# Designing an antibody against the LtfC/p132/Gp6 beta-sandwich protein

A phenylalanine that follows two glycines marks one loop of the target, an LtfC/p132/Gp6 beta-sandwich domain-containing protein. The antibody Fv studied here sits over this loop and the neighbouring strands. All structures and effects on binding are computed from predicted complexes, and none is measured.

Target sequence: MSVYVSNLIINTGATFSQSFDLLESDSTSPLNLGGFSVAAQFRKHAGSSSKTDFTTAITDAVNGKISISLTSTQTAAISKPGRYVYDVVIDNGSSVKTRVIEGSVLVREGVTR

Starting Fv: VH: QVQLVQSGAEVKKPGSSVKVSCKASGGSISDGAVSWVRQAPGQGLEWMGWILPAFRYTNYAQKFQGRVIITADESSNTAYMELNSLKSEDTAVYYCAKPDDPDGSGGNYYNPYYFEIWGQGTMVTVSS VL: DIVLTQTPLSLPVSLGDQASISCRSSQSLLLSSGNTYFHWYLQKPGQSPKLLIYKVSNRASGVPDRFSGSGSGTDFTLKISRVEAEDLGVYFCSQTDDNMRPTFGAGTKLELK

Backbone model:
């Protein structure tokens, strides 16, 4: 199964939200996420001990729709602007984990105070 | 551990509305779904709907679609359930409930697959 | 909606008896993930419901091992090996479907003869 690549931009001090529509390996049918869970994190690099967890949800399980988000307080708390890496992992409820999305996160510092 | 404390009992007339609050302590209301379940006297449990507060996303039972509004306010750490056009058969105890993370997986924590944490219940009586 | 039918609706017992409660669903509860999100709750008089068994057979925290859950597909069973006074109350079965919409059985009252 191919991992979908999506690069994100997070502006510190602003709310961040991103939705994804997950597809079956045939790339035309929605992936039914009934009974699944989702986790997503970003880090400076994959081996970093420091992380930020996205808030996640399955918003429409039968149609493969998920969302990830950070509040403006959470984005304001990101200590360093710059480039990070992230992924999104689904779990079938029995610890069978699949990475479905990966990419970079560009954290840009806000100007308005 | 997260605790849920609900607003006090209410007596309402038919045709009016009620808004029940559910305040979280020991954790954020936005950490996982908030579900609303009611129980008429001597009856079983009936699911009304849930909200994913972080996304302001709701799912309502078909029976209550158009009459129920579930909201959450992160600043007060409180979820609300409003039921409109009350009828005598709406007399019930109304519960809020949240999932918890019983196996430490993290992922199942946000989605409403079960109800581990319950509020104490709010009695709503609809009578003329 | 998925209908859960509990039997019996009333179960008189003596303390120390084995008790068995059945729950049958109107359709298979096997989700697309391969999981079954079928649960048991206990409600004691004057209290909120309490999660007892989740995902068919897993005991919630603090639940004694005299409680066991089993079943698959449409037929599920809760057993209590030796009923104690603290076990008296109403037992509800519950399910959650692919769309994350739960339903409940009508309840089984476990009471002294």
């Amino acid at each position: 199964m191919s991992v979908y690549v999506s690069n994100l931009i997070i502006n510190t001090g602003a709310t961040f939200s991103q939705s994804f529509d997950l597809l079956e390996s045939d790339s035309t049918s929605p992936l039914n996420l009934g009974g699944f869970s989702v986790a997503a994190q970003f880090r400076k690099h994959a081996g970093s001990s420091s992380k930020t967890d996205f808030t996640t949800a399955i918003t429409d399980a039968v149609n493969g729709k998920i969302s990830i988000s950070l509040t403006s307080t959470q984005t304001a708390a990101i200590s360093k602007p710059g480039r990070y890496v992230y992924d999104v992992v689904i779990d079938n409820g029995s610890s069978v984990k699949t990475r479905v999305i990966e990419g970079s996160v560009l954290v840009r510092e806000g100007v308005t105070r | 551990q997260v605790q849920l404390v609900q607003s006090g009992a209410e007596v309402k007339k038919p045709g009016s509305s009620v808004k029940v609050s559910c305040k979280a302590s020991g954790g954020s209301i936005s950490d996982g779904a908030v579900s609303w379940v009611r129980q008429a006297p001597g009856q079983g449990l009936e699911w009304m709907g849930w909200i994913l507060p972080a996304f302001r996303y709701t799912n309502y039972a078909q029976k209550f679609q158009g009459r129920v509004i579930i909201t959450a306010d992160e600043s007060s750490n409180t979820a609300y359930m409003e039921l409109n056009s009350l009828k005598s058969e709406d007399t019930a105890v109304y519960y809020c409930a949240k999932p918890d993370d019983p196996d430490g997986s993290g992922g199942n924590y946000y989605n409403p697959y079960y109800f581990e944490i319950w509020g104490q219940g709010t009695m709503v009586t609809v009578s003329s | 909606d998925i209908v859960l039918t509990q039997t019996p609706l009333s179960l008189p017992v003596s303390l120390g008896d084995q008790a068995s409660i059945s729950c049958r669903s109107s359709q298979s509860l096997l989700l697309s993930s391969g999981n079954t999100y079928f649960h048991w709750y206990l409600q004691k008089p004057g209290q909120s419901p309490k999660l007892l068994i989740y995902k068919v057979s897993n005991r919630a925290s603090g639940v004694p091992d005299r409680f066991s859950g089993s079943g698959s597909g449409t037929d599920f069973t809760l057993k209590i090996s030796r009923v104690e006074a603290e076990d008296l109350g109403v037992y509800f079965c519950s399910q959650t479907d692919d769309n994350m919409r739960p339903t409940f059985g009508a309840g089984t009252k476990l009471e002294l003869k």

Numbering runs sequentially along each chain. Antibody residues are marked heavy or light, and all others belong to the target. Each variant is compared with the parent, the best design so far.

## Heavy Y113D and light D98S

Heavy Y113 in CDR-H3 lies against target G35 and F36 and hydrogen-bonds to their backbone. Light D98 in CDR-L3 hydrogen-bonds to N32 and touches G34. What happens when both get smaller?

The modelled interface deteriorates sharply, leaving no reliable placement of the antibody. Aspartate lacks tyrosine's reach and serine lacks aspartate's charge, so either could be responsible.

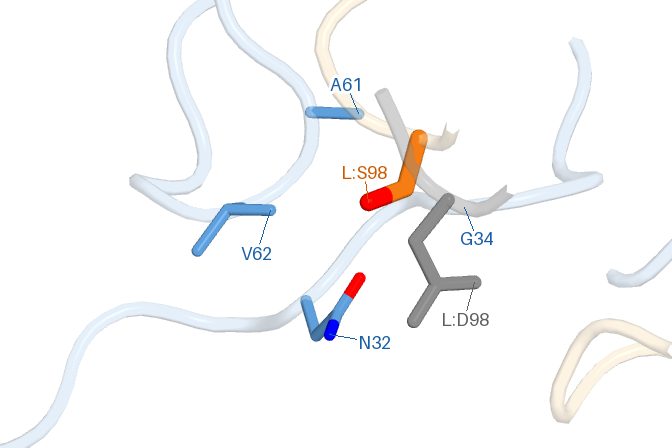
Light D98S near target N32, G34, A61 and V62, with the old side chain gray, the new one orange and target residues blue. Dashes in these pictures mark polar contacts in a single prediction; the text follows the consensus of the predictions, so the two can differ.

## Heavy F55H and heavy Y57F

In CDR-H2, heavy F55 covers target strand residues T55, T56, A57, S67, I68 and S69. Heavy Y57 rests on T59 and hydrogen-bonds to its backbone. Can different rings serve here?

The pair is predicted to be damaging. Histidine hydrogen-bonds to S67 but leaves T55, while phenylalanine touches T59 without bonding. Light N35 also loses its bond to S94. Reduced coverage or the missing bonds could explain the decline.

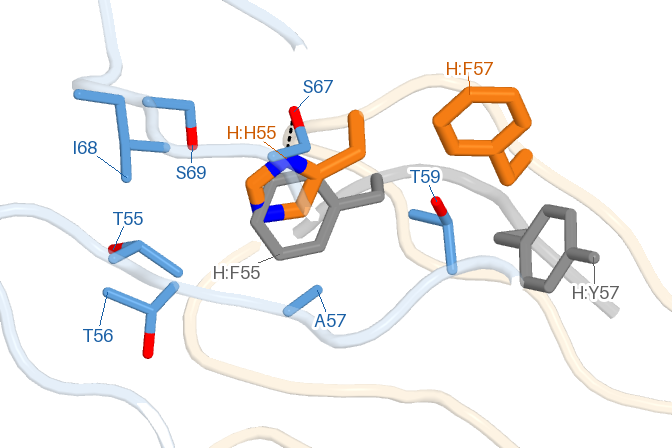
Heavy F55H and Y57F with target T55, T56, A57, T59, S67, I68 and S69.

## Heavy Y57F and heavy Y113P

These tyrosines bond to the target backbone, heavy Y57 at T59 and heavy Y113 at G35 and F36. How does the design fare with phenylalanine and proline?

Severe damage is predicted, and the binding mode becomes uncertain. Both hydroxyls are gone, and proline may also distort CDR-H3, but the effects cannot be separated.

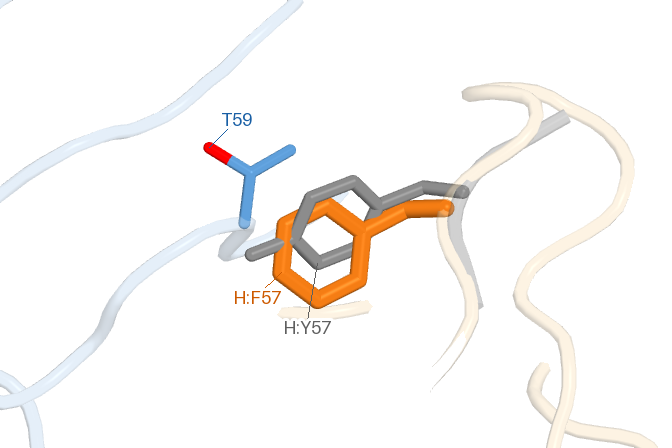
Heavy Y57F beside target T59, with the variant laid onto the parent's pose.

## Light L31A and light S33D

In CDR-L1, light L31 touches target G34. Light S33 hydrogen-bonds to the G34 backbone and nestles against G35, F36 and N92. What follows from trimming one and charging the other?

The modelled interface deteriorates so far that no dependable pose emerges. Alanine offers less surface, and aspartate may sit poorly near backbone carbonyls. Either might disturb the fit.

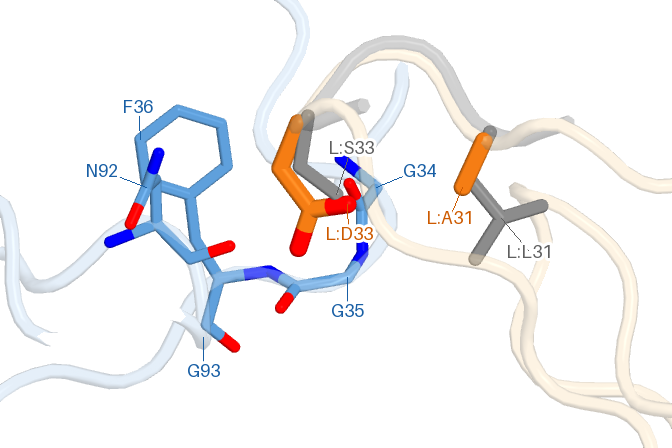
Light L31A and S33D with target G34, G35, F36, N92 and G93, with the variant laid onto the parent's pose.

## Heavy Y57Q

Heavy Y57 both touches target T59 and bonds to its backbone. Does this position need a ring?

Glutamine is predicted to be tolerated, with essentially no change, and the parent stays. Its amide keeps the bond and the contact, suggesting that a polar group with enough reach suffices.

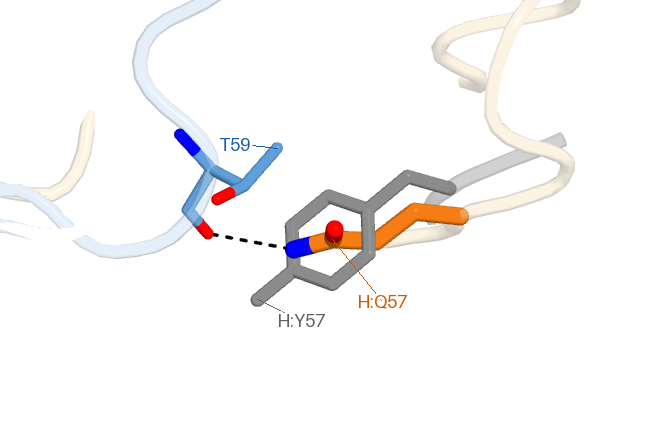
Heavy Y57Q beside target T59.

## Light Y37L

Light Y37 in CDR-L1 lies against target G35 and hydrogen-bonds to its backbone. What does a smaller, nonpolar side chain do?

The modelled interface improves, and this variant becomes the parent. Leucine still touches G35, without the bond. Light N35 now bonds to the G34 backbone and contacts G35, and light D98 reaches V62, while light S32 and S33 give up some contacts. The smaller residue may let CDR-L1 settle differently around the glycines.

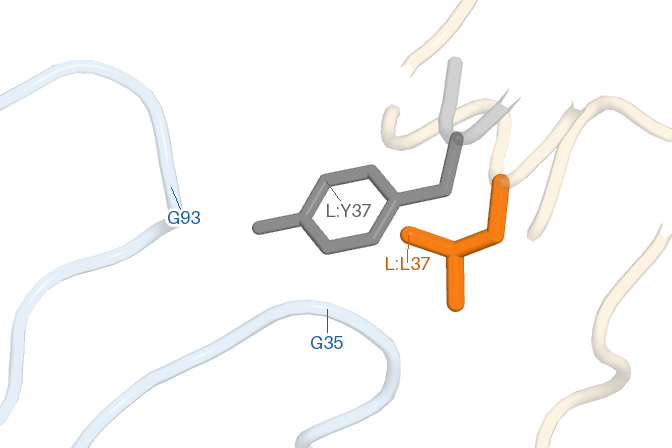
Light Y37L with target G35 and G93.

## Light D98F

Light D98 now hydrogen-bonds to target N32 and touches V62. Would an aromatic ring suit these neighbours?

This substitution is predicted to be highly damaging. Phenylalanine keeps the V62 contact but cannot bond to N32, and a new bond from light N35 to the G35 backbone does not compensate. The position probably needs aspartate's compact, charged hydrogen-bond acceptor.

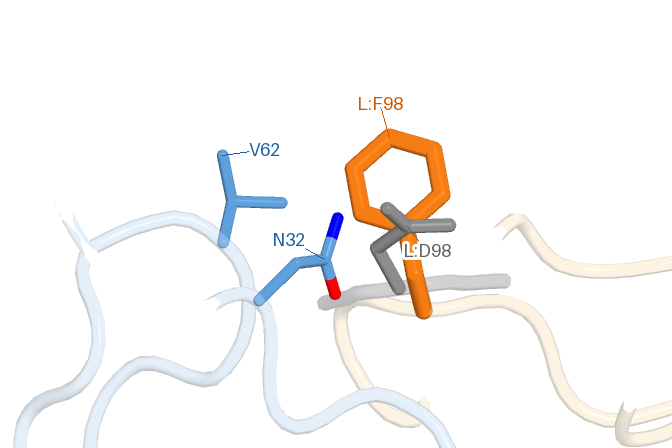
Light D98F with target N32 and V62.

## Heavy Y57Q and heavy N108M

In the current parent, heavy Y57 touches target T59 without a hydrogen bond. Heavy N108 in CDR-H3 only grazes F54, T55 and T56. What do glutamine and methionine do together?

The combination is predicted to be advantageous, and both substitutions carry forward. Glutamine restores the bond to the T59 backbone, while methionine merely brushes V38. The bond may help, but heavy Y57Q alone was neutral in the earlier parent, so credit remains unassigned.

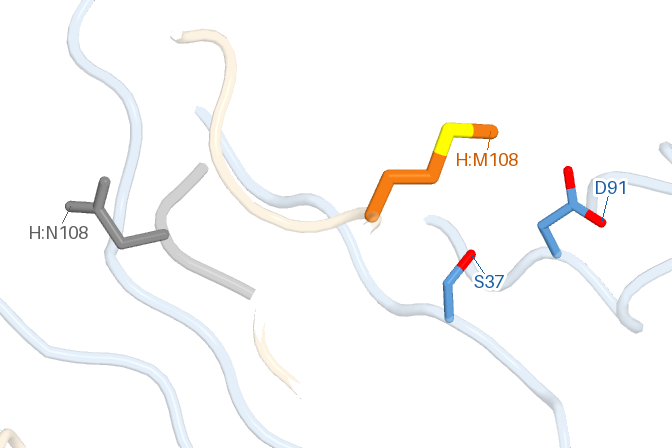
Heavy N108M near target S37 and D91, with the old binder laid onto the new pose.

## Light S32D and light D98F

Light S32 and light D98 both hydrogen-bond to target N32, and the latter also touches V62. Can the aspartate move to CDR-L1, with phenylalanine in its old place?

The modelled interface deteriorates greatly. The new aspartate hardly reaches N32, and phenylalanine retains only V62, so both bonds disappear. Light D98F was already damaging alone, which leaves the share of light S32D unclear.

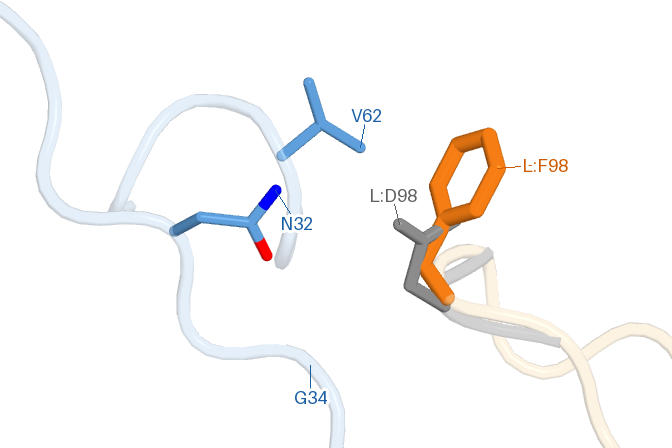
Light D98F with target N32, G34 and V62.

## Heavy F55H and heavy Y113N

Heavy F55 spans the target strands at T55–A57 and S67–S69, while heavy Y113 touches and bonds to G35 and F36. How do smaller polar residues compare?

Together they are predicted to be damaging. Histidine bonds to S67 and touches T59 but abandons most of the patch, and asparagine scarcely meets the loop. Heavy E74 gains contact with T71, while light M100 leaves I58. Lost aromatic coverage at either position is a plausible cause.

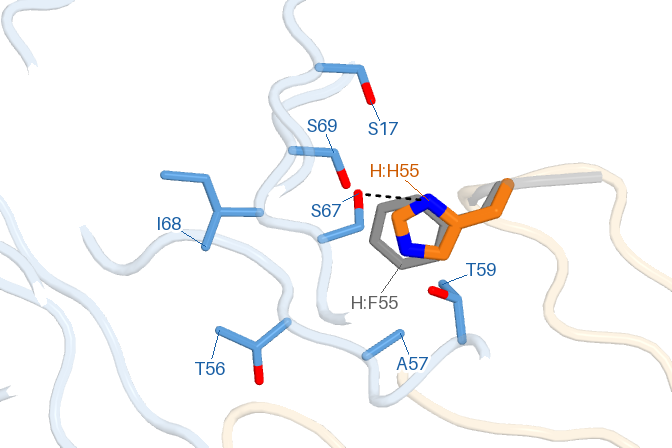
Heavy F55H with target S17, T56, A57, T59, S67, I68 and S69.

## Heavy G107K

Heavy G107 in CDR-H3 makes only glancing contact with target A39. What comes of adding a long, positive side chain?

The modelled interface improves, and the lysine joins the parent. It lies near target K97, where like charges would ordinarily repel, so the contacts do not explain the gain.

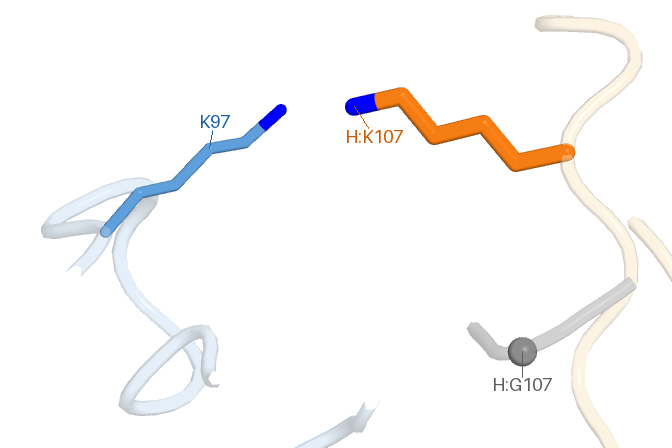
Heavy G107K near target K97, with the old binder laid onto the new pose.

## Heavy N111Y

Heavy N111 in CDR-H3 sits against target I58 and hydrogen-bonds to its backbone. Can tyrosine fill that role?

A large deterioration appears in the modelled interface. Tyrosine touches I58 without the bond, and neighbouring heavy Y110 loses its contacts with T55, T56 and A57. The short amide probably holds this part of CDR-H3 against the strand.

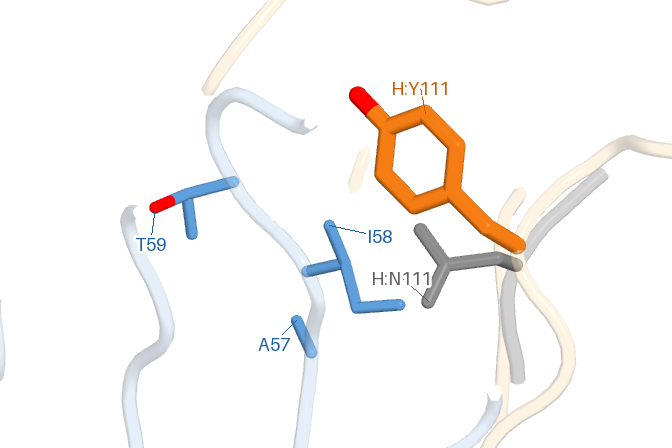
Heavy N111Y with target A57, I58 and T59.

## Heavy F55D and light N99S

Heavy F55 covers target T55–A57 and S67–S69, whereas light N99 in CDR-L3 just skims V62. What is the effect of aspartate and serine?

The modelled interface deteriorates. Aspartate bonds to S67 but gives up the ring's packing, and serine remains marginal at V62. The lost packing is the likelier cause, though neither substitution is tested alone.

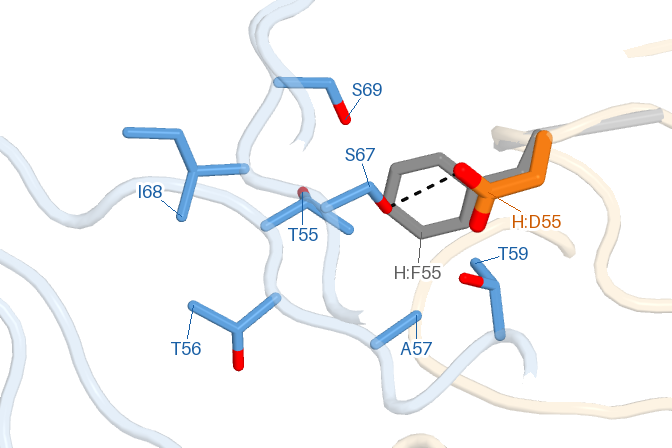
Heavy F55D with target T55, T56, A57, T59, S67, I68 and S69.

## Heavy N111I and light D98L

Heavy N111 bonds to the target backbone at I58, and light D98 bonds to N32 beside V62. With isoleucine and valine nearby, do aliphatic side chains fit?

They are predicted to be severely damaging, and no trustworthy pose results. Neither side chain can hydrogen-bond, which probably matters given the earlier single substitutions at both positions.

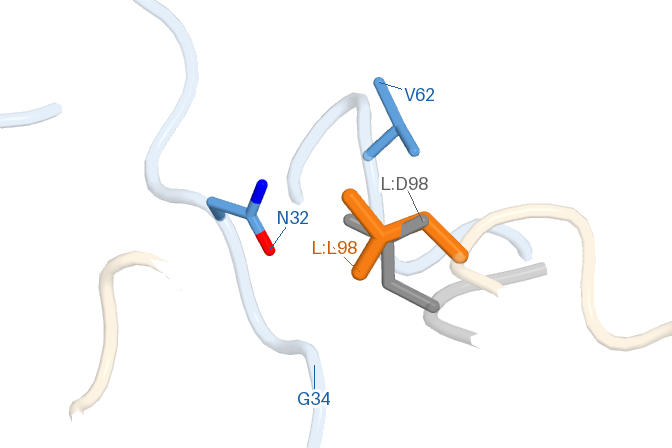
Light D98L with target N32, G34 and V62.

## Light L37Q and light D98S

Light L37 rests on target G35, and light D98 engages N32 and V62. What do neutral polar replacements bring?

The modelled interface deteriorates steeply. Both new residues make only faint contact. Light S32 loses its bond to N32, light N35 shifts its backbone bond from G34 to G35, and heavy Y110 leaves A57. Serine's polarity apparently does not reproduce aspartate's bond, though glutamine may share the blame.

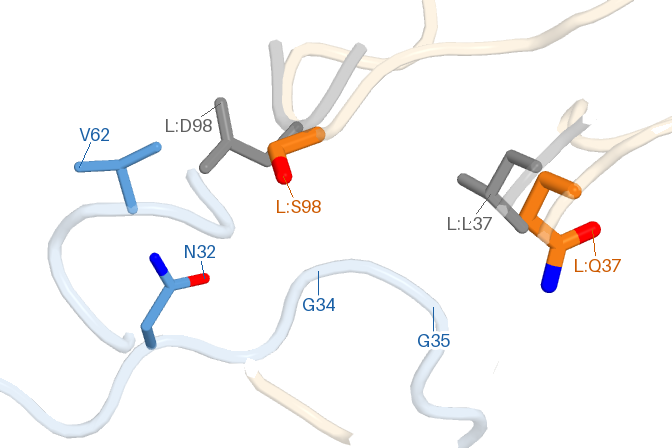
Light L37Q and D98S with target N32, G34, G35 and V62.

## What this target wants from a binder

The best design carries heavy Y57Q, G107K and N108M with light Y37L. Its modelled interface is confidently placed and greatly improved over the start.

Final Fv: VH: QVQLVQSGAEVKKPGSSVKVSCKASGGSISDGAVSWVRQAPGQGLEWMGWILPAFRQTNYAQKFQGRVIITADESSNTAYMELNSLKSEDTAVYYCAKPDDPDGSGKMYYNPYYFEIWGQGTMVTVSS VL: DIVLTQTPLSLPVSLGDQASISCRSSQSLLLSSGNTLFHWYLQKPGQSPKLLIYKVSNRASGVPDRFSGSGSGTDFTLKISRVEAEDLGVYFCSQTDDNMRPTFGAGTKLELK

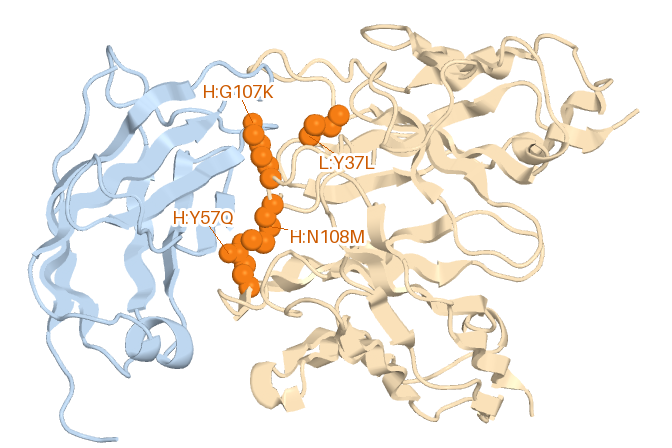
The final complex, with the target pale blue, the binder pale orange and side chains that differ from the start as orange spheres.

The predictions favor compact hydrogen-bonding side chains at two positions: aspartate at light 98 for target N32, and asparagine at heavy 111 for the I58 backbone. Every variant replacing either fares far worse.

They also favor keeping heavy F55 across the strands, heavy Y113 against G35 and F36, and light L31, S32 and S33 along the N32–F36 loop, although these are only changed in pairs. Leucine is preferred to tyrosine at light 37, and glutamine serves at heavy 57 by bonding to the T59 backbone. Heavy K107 helps for unclear reasons, while the contribution of heavy M108 is unresolved.

On this computed evidence, avoid bulky or nonpolar replacements at light 98 and heavy 111, and avoid trading broad aromatic coverage for a hydrogen bond to S67.